Scientist: The target is bacterial thioredoxin: MADKLTHLTDDNFEQTISQGVTLVDFYATWCGPCRMIAPIVEQLATMVQGKARVAKLDIDQAQQTTASLQITSVPTLIVFKDGKEVKRVVGVKDLDYLLNLVQSFG

The starting minibinder is: PPEEVEKLVEKILKEARKRLRKLRRKVRKAIREGDFEKAKRLIEEEQIALYREYIAKFEKNVDEDYEEYIEEEVNRYIHRRARRLQRRIERRQQ

Here is the predicted structure of the unmutated complex.
């Protein structure tokens, strides 16, 4: 499957998370563990297509959003429902964990 | 968190600090040799190794309520140190 992820910036973040369920993968290009979770997040996007949105955000590029959410480390995964943060997890999580998490808010 | 949880975090950070000092020396050597791709790879690979050693295997030893706290503390430390090394690479490439 090709990359299905929406890439978020400071300019499109609020609009993208405003409706429905969106999981955002906060990462950095120098972050080793972020690369471990990337294929899992891509699989998640395929599995929840049509039910939830899966996106990613580079904390070095989207600095305003990163600061406003007080992201202090990566990987950090945040689930938003209708523009509101409903869950935040830190670290590498497996596919079953993330799928259950997203579906619990759908 | 309980005092024993804080002591466990301190133990993990002490060991991580030792490995991160070794990493710093390897990164500095790669930079001196002009091999910036190796320097970047070293940082990424050591973060993964530290994660597997100290964070991914953690669940066996503590109450589930404290696993998240410990993972956050350890990950934040590793993140700060890795970020500093990445910035050193970027400055040297300028």
């Amino acid at each position: 499957m090709a990359d299905k992820l929406t890439h978020l910036t400071d300019d499109n973040f609020e609009q993208t998370i405003s409706q429905g369920v969106t999981l955002v993968d906060f990462y950095a290009t120098w972050c080793g563990p972020c690369r471990m979770i990337a294929p899992i997040v891509e699989q998640l996007a395929t599995m929840v297509q049509g039910k939830a949105r899966v996106a990613k955000l580079d904390i070095d590029q989207a600095q305003q959003t990163t600061a406003s959410l007080q992201i202090t480390s990566v990987p950090t995964l945040i689930v938003f429902k209708d523009g509101k943060e409903v869950k935040r997890v830190v670290g590498v999580k497996d596919l079953d964990y993330l799928l259950n998490l997203v579906q619990s808010f759908g | 968190p309980p005092e024993e949880v804080e002591k466990l975090v301190e133990k993990i950070l002490k060991e991580a600090r030792k490995r991160l000092r070794k990493l710093r020396r390897k990164v500095r050597k790669a930079i001196r040799e002009g091999d910036f791709e190796k320097a970047k790879r070293l940082i990424e690979e050591e973060q993964i190794a530290l994660y597997r050693e100290y964070i991914a295997k953690f669940e066996k030893n503590v109450d589930e309520d404290y696993e998240e706290y410990i993972e956050e503390e350890v990950n934040r430390y590793i993140h700060r140190r890795a970020r500093r090394l990445q910035r050193r690479i970027e400055r040297r490439q300028q």

All structures and changes in binding discussed here are computed predictions, not measurements.

The first step is Q to E at position 93, in the binder's third helix, where the glutamine has no lasting contact with the target. Is predicted binding impaired?

Colleague: No, it's preserved. The glutamate makes no lasting contact either, so the added charge probably lies too far from the target to matter. The starting design stays.

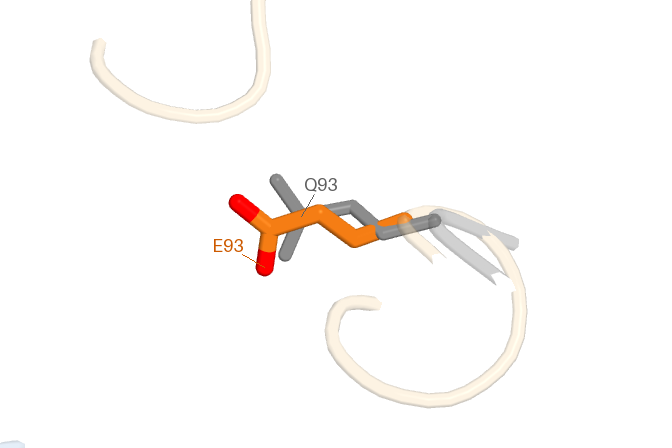
Q to E at position 93, with no target residue near enough to draw; close-ups show the old side chain in gray, the new in orange and target residues in blue. These views use one predicted model apiece and draw its polar contacts as dashes; the text counts only contacts that most of the models share.

Scientist: Binder N75, in helix 3, hydrogen-bonds to target S73 and the backbone of V74, and rests against V90. Is modelled binding better after N to H at position 75, or not?

Colleague: Not. It's worse. Histidine lies against target V90 and G91 without those hydrogen bonds. Its ring may fit poorly where the smaller amide sits close to the target's backbone. N75 stays.

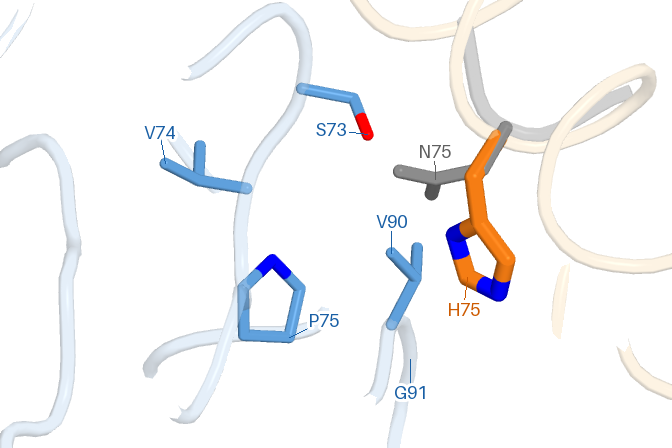
N to H at position 75, with target S73, V74, P75, V90 and G91.

Scientist: Binder E71, also in helix 3, forms a salt bridge with target K93. Can E to S at position 71 be regarded as beneficial for engaging the target?

Colleague: No, it is predicted to be inconsequential, and it isn't kept. Serine gives up the salt bridge and only grazes target V90, which suggests that the charge pair contributes little in this design.

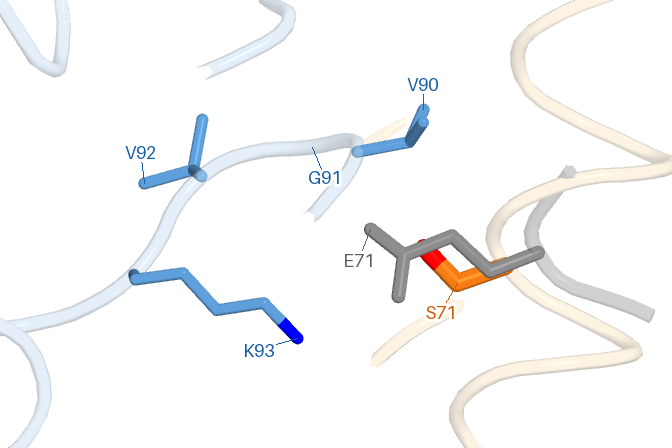
E to S at position 71, with target V90, G91, V92 and K93.

Scientist: Back to binder N75, with its hydrogen bonds to target S73 and V74. Is binding impaired by N to F at position 75?

Colleague: Yes, severely, in the prediction. Phenylalanine touches target P33, V90 and G91, but its side chain cannot form those hydrogen bonds and is probably too bulky for the site. The mutation is dropped.

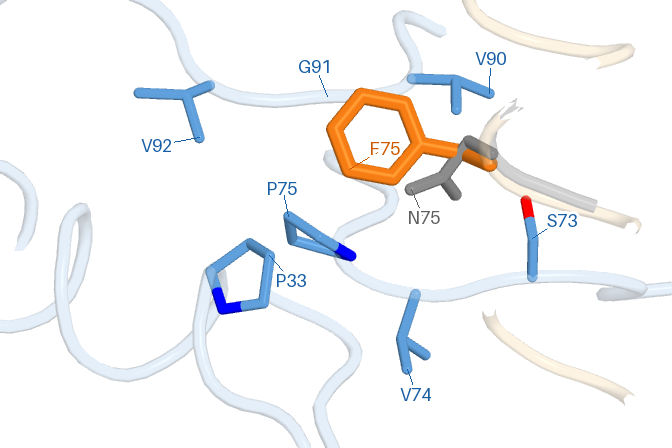
N to F at position 75, with target residues including P33, S73, V74, V90 and G91.

Scientist: In helix 2, binder Q47 hydrogen-bonds to the backbone of target W30 and sits against C31 and P33. Is binding better after Q to R at position 47, or not?

Colleague: Not. It's predicted to be far worse, so Q47 stays. No reliable bound arrangement emerges, leaving no new contacts to interpret. Plausibly, a long, charged arginine cannot replace a neutral amide so close to the target's backbone.

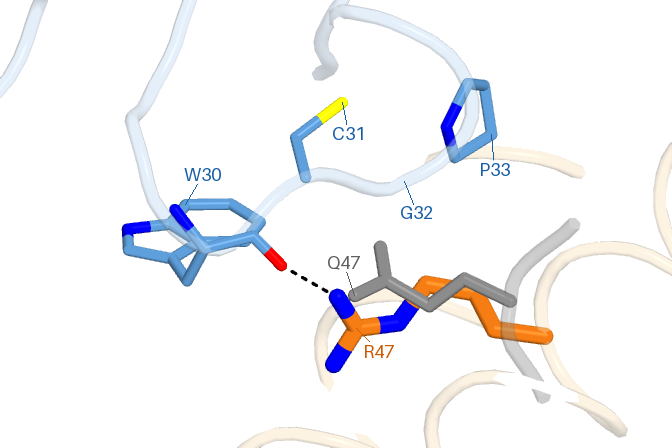
Q to R at position 47, with target W30, C31, G32 and P33.

Scientist: Binder H79, in helix 3, contacts target W30, S73 and V74, and hydrogen-bonds to the V74 backbone. Can H to W at position 79 be regarded as beneficial?

Colleague: No, it is computed to be detrimental and is set aside. Tryptophan touches the same residues and reaches target I59, but the hydrogen bond goes, and binder A82 loses contact with target W30. The double ring may be large enough to disturb the neighbouring packing.

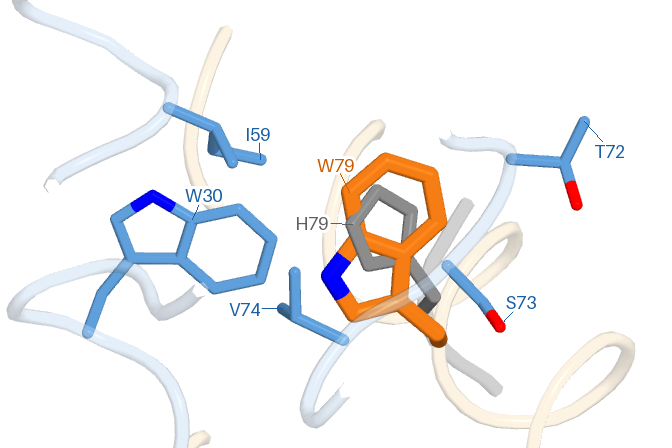
H to W at position 79, with target W30, I59, T72, S73 and V74.

Scientist: Binder I48, in helix 2, nestles against target G32, P33 and M36. Is binding impaired by I to S at position 48?

Colleague: Yes, predicted binding is greatly impaired, and I48 stays. Serine touches only target G32. Binder R52 now meets target M36, and binder Q47 shifts its hydrogen bond from the backbone of target W30 to that of G32. A small polar side chain probably leaves this nonpolar patch poorly covered.

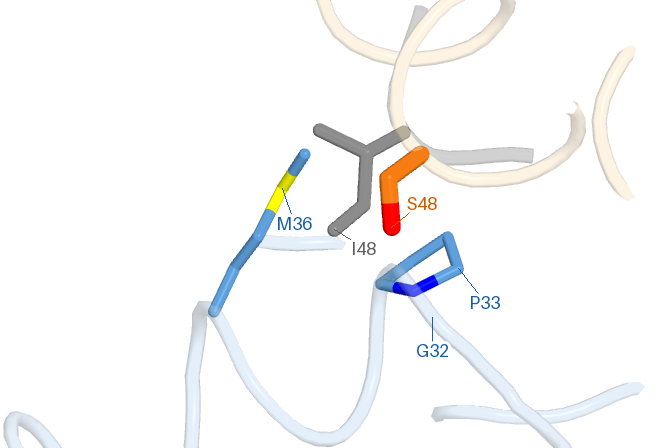
I to S at position 48, with target G32, P33 and M36.

Scientist: Binder E72, in helix 3, leans on target V90. Is binding better after E to K at position 72, or not?

Colleague: Not better; about unchanged in the prediction, so E72 remains. Lysine just brushes target V90, and binder H79 gains contact with target T72. Binder N75 also loses its hydrogen bonds to target S73 and V74 at no evident cost, so those bonds alone may not explain why replacing N75 hurts.

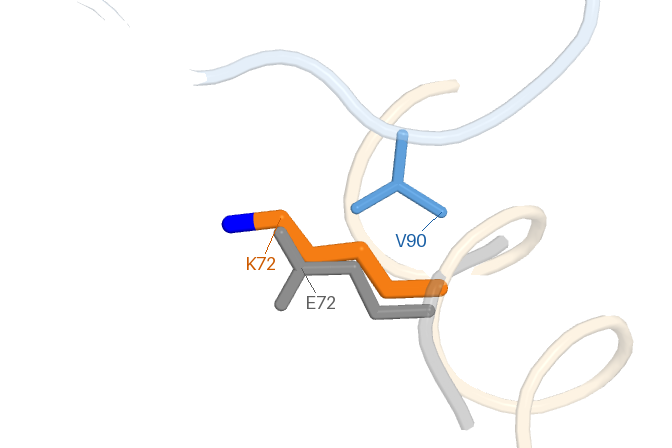
E to K at position 72, with target V90.

Scientist: Binder A82, in helix 3, sits against target W30. Can A to M at position 82 be regarded as beneficial?

Colleague: No, it is predicted to be highly detrimental and isn't kept. Methionine still touches target W30, but binder Q47 trades its hydrogen bond to the W30 backbone for one to target G32, and binder N75 loses its hydrogen bonds. The longer side chain may push the binder out of its close fit.

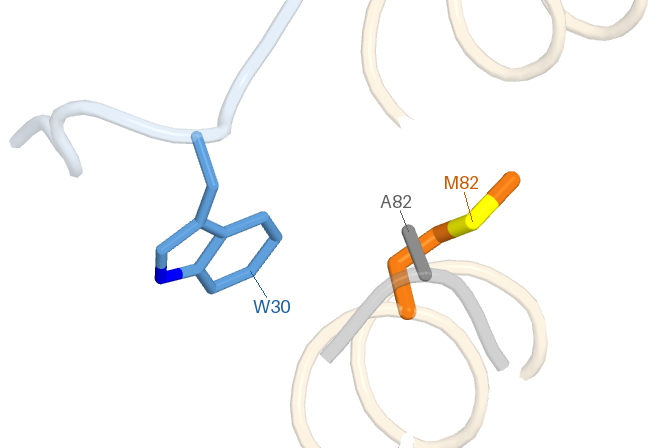
A to M at position 82, with target W30.

Scientist: Binder E44, in helix 2, contacts target W30, G32 and R35, forming a salt bridge with R35. Is binding impaired by E to L at position 44?

Colleague: Not at all; it's predicted to be enhanced, and this becomes the best design so far. Leucine lies against target W30, C31 and R35. Binder Q47 gains packing and a backbone hydrogen bond at target G32, and binder E71 now touches target G91. Nonpolar contact beside the tryptophan, with a closer fit nearby, seems to outweigh the lost salt bridge.

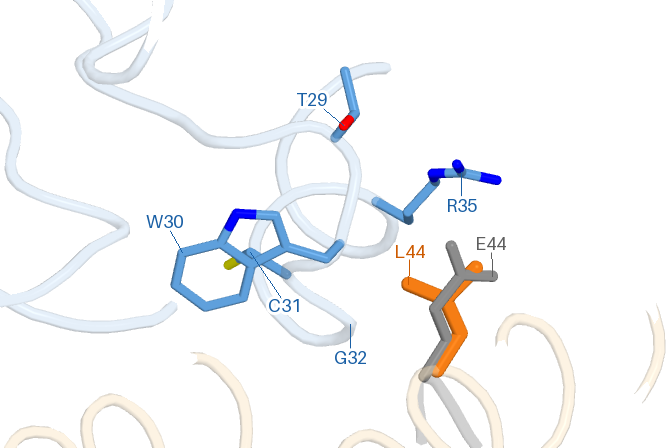
E to L at position 44, with target T29, W30, C31, G32 and R35.

Scientist: With L44 carried forward, binder N75 still hydrogen-bonds to target S73 and the V74 backbone, and touches V90. Is binding better after N to F at position 75 in this setting, or not?

Colleague: Not. The prediction is much worse than for the best design so far, and the binder cannot be placed with confidence. The leucine apparently does nothing to make room for a ring here. N75 stays.

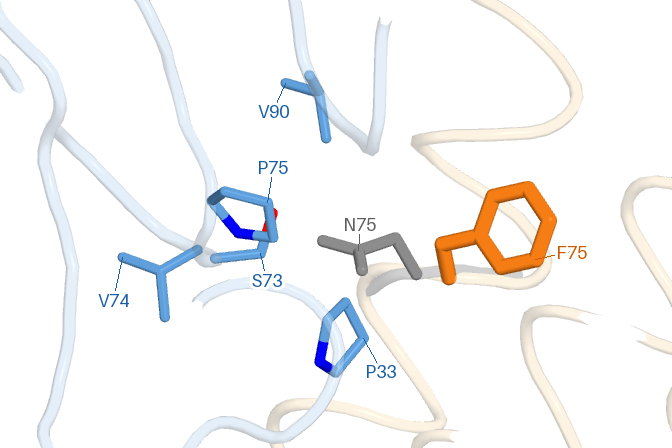
N to F at position 75, laid onto the earlier design's pose, with target P33, S73, V74, P75 and V90.

Scientist: The binder's new L44 touches target W30, C31 and R35. Can L to F at position 44 be regarded as beneficial?

Colleague: No, it is strongly detrimental to modelled binding, so leucine stays. Phenylalanine keeps those contacts and adds target G32, while binder Q47 loses its packing against G32 and binder H79 its packing against target T72. Being nonpolar is apparently not enough: the larger, rigid ring may shift the rest of the interface.

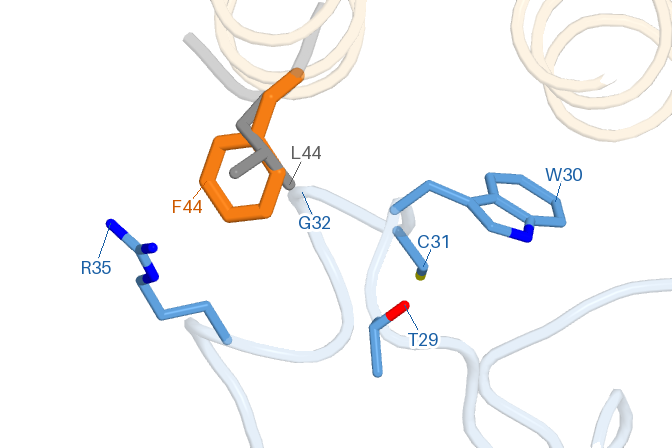
L to F at position 44, with target T29, W30, C31, G32 and R35.

Scientist: Binder E71 now touches target G91, hydrogen-bonds to the V92 backbone and pairs with K93. Is binding impaired by E to R at position 71?

Colleague: Yes, it's predicted to be badly impaired, with no dependable bound structure, and E71 is retained. Serine is tolerated here in the starting design, so the missing salt bridge is unlikely to be the whole cause. Arginine's length and its positive charge near target K93 are likelier problems.

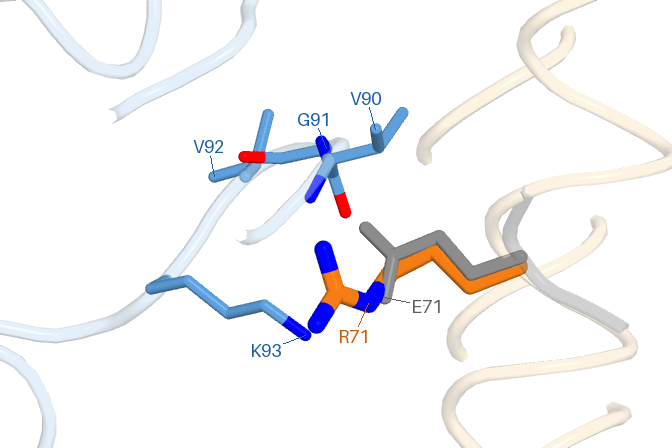
E to R at position 71, laid onto the earlier design's pose, with target V90, G91, V92 and K93.

Scientist: Binder I43, in helix 2, makes only glancing contact with target W30. Is binding better after I to Y at position 43, or not?

Colleague: Not. It's computed to be far worse and is discarded. Tyrosine does settle against target W30, but binder Q47 loses contact with target P33, and binder N75 loses target V90 and its hydrogen bond to V74. Extra bulk at this edge may pry the binder away elsewhere.

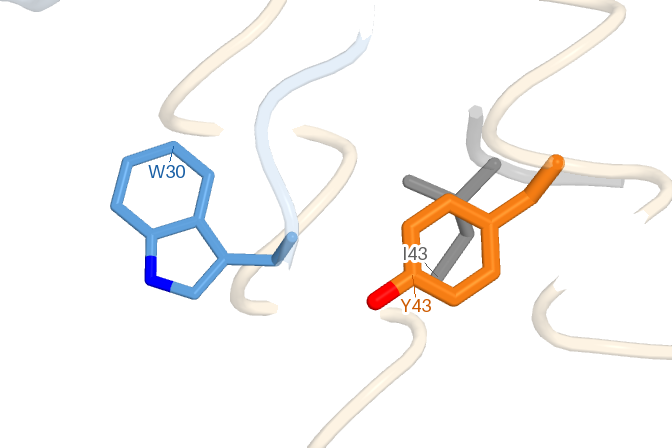
I to Y at position 43, with target W30.

Scientist: Binder H79 now contacts target W30, T72, S73 and V74, with hydrogen bonds to the T72 and V74 backbones. Can H to F at position 79 be regarded as beneficial?

Colleague: Yes, it is predicted to be beneficial, and F79 joins L44 in the best design so far. Phenylalanine gives up the hydrogen bonds but keeps the packing and adds target I59, while binder R76 gains contact with target S73. This largely nonpolar site seems to suit a single hydrophobic ring. Tryptophan also reaches I59 yet fares worse in the starting design, so size probably matters.

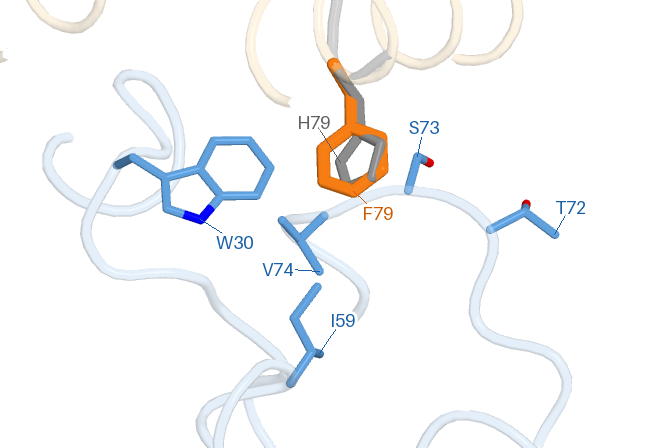
H to F at position 79, with target W30, I59, T72, S73 and V74.

Scientist: With L44 and F79 in place, binder N75 hydrogen-bonds to the backbone of target V74 and touches V90. Is binding impaired by N to F at position 75 here?

Colleague: Yes, the predicted loss is again large, and no trustworthy placement emerges. The same result in different backgrounds suggests that the site itself cannot accommodate this ring. N75 stays.

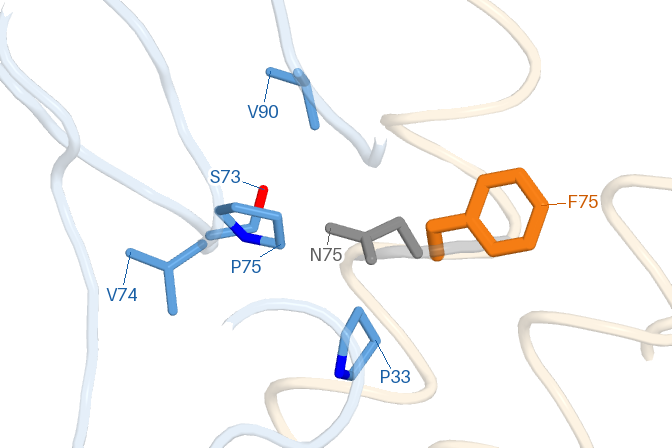
N to F at position 75, laid onto the earlier design's pose, with target P33, S73, V74, P75 and V90.

Scientist: Binder I48 now rests against target G32 and M36. Is binding better after I to T at position 48, or not?

Colleague: Not. It's predicted to be much worse, so isoleucine stays. Threonine touches only target M36. Binder Q47 loses its hydrogen bond to the target's W30 backbone, and binder R76 loses target S73. Threonine is branched like isoleucine but, like serine, is smaller and polar, so this patch probably needs a fuller hydrophobic side chain.

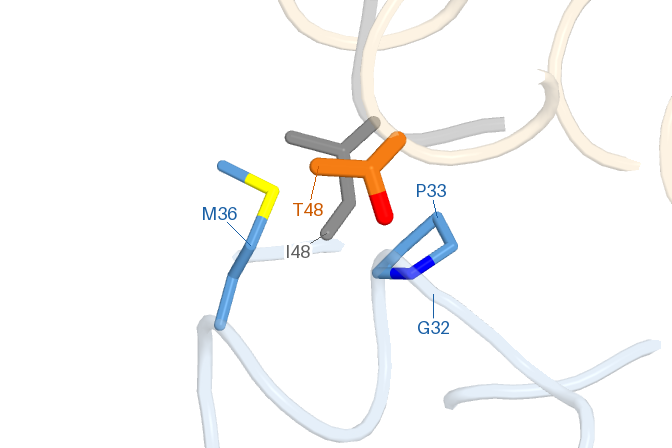
I to T at position 48, with target G32, P33 and M36.

Scientist: Which design is best overall?

Colleague: The one carrying E to L at position 44 and H to F at position 79. It is predicted to bind better than the start, and its interface is modelled with confidence. Its sequence is: PPEEVEKLVEKILKEARKRLRKLRRKVRKAIREGDFEKAKRLILEEQIALYREYIAKFEKNVDEDYEEYIEEEVNRYIFRRARRLQRRIERRQQ

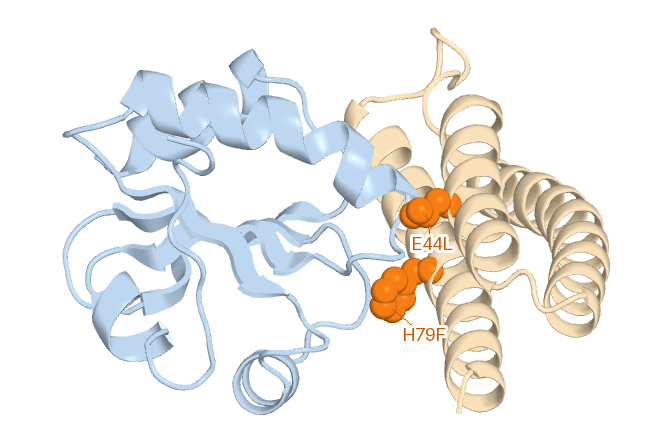
The whole final complex, with the target in pale blue, the binder in pale orange and the changed side chains, L44 and F79, as orange spheres.

Scientist: What does this target want from a binder?

Colleague: The predictions favor closely sized nonpolar side chains around target W30 and the nearby helix. On the binder, that means leucine at 44 against target W30, C31 and R35, isoleucine at 48 over G32 and M36, and phenylalanine at 79 among W30, I59 and V74. Binder A82 is best left small, lining target W30 alongside binder R83 and Q86.

They also favor neutral amides facing the target's backbone: binder Q47 at target W30 and G32, and binder N75 at target V74. Binder Y51 hydrogen-bonds to the target's V92 backbone and binder R87 pairs with target D60, though no step tests either. Binder positions 71, 72 and 93 tolerate serine, lysine and glutamate respectively in the starting design, without gain.

The binder changes to avoid are arginine at 47 or 71, rings at 75, small polar residues at 48, and oversized side chains at 43, 44, 79 or 82. An added contact can coincide with weaker predicted binding, so what seems to count is whether the neighbouring residues keep their fit.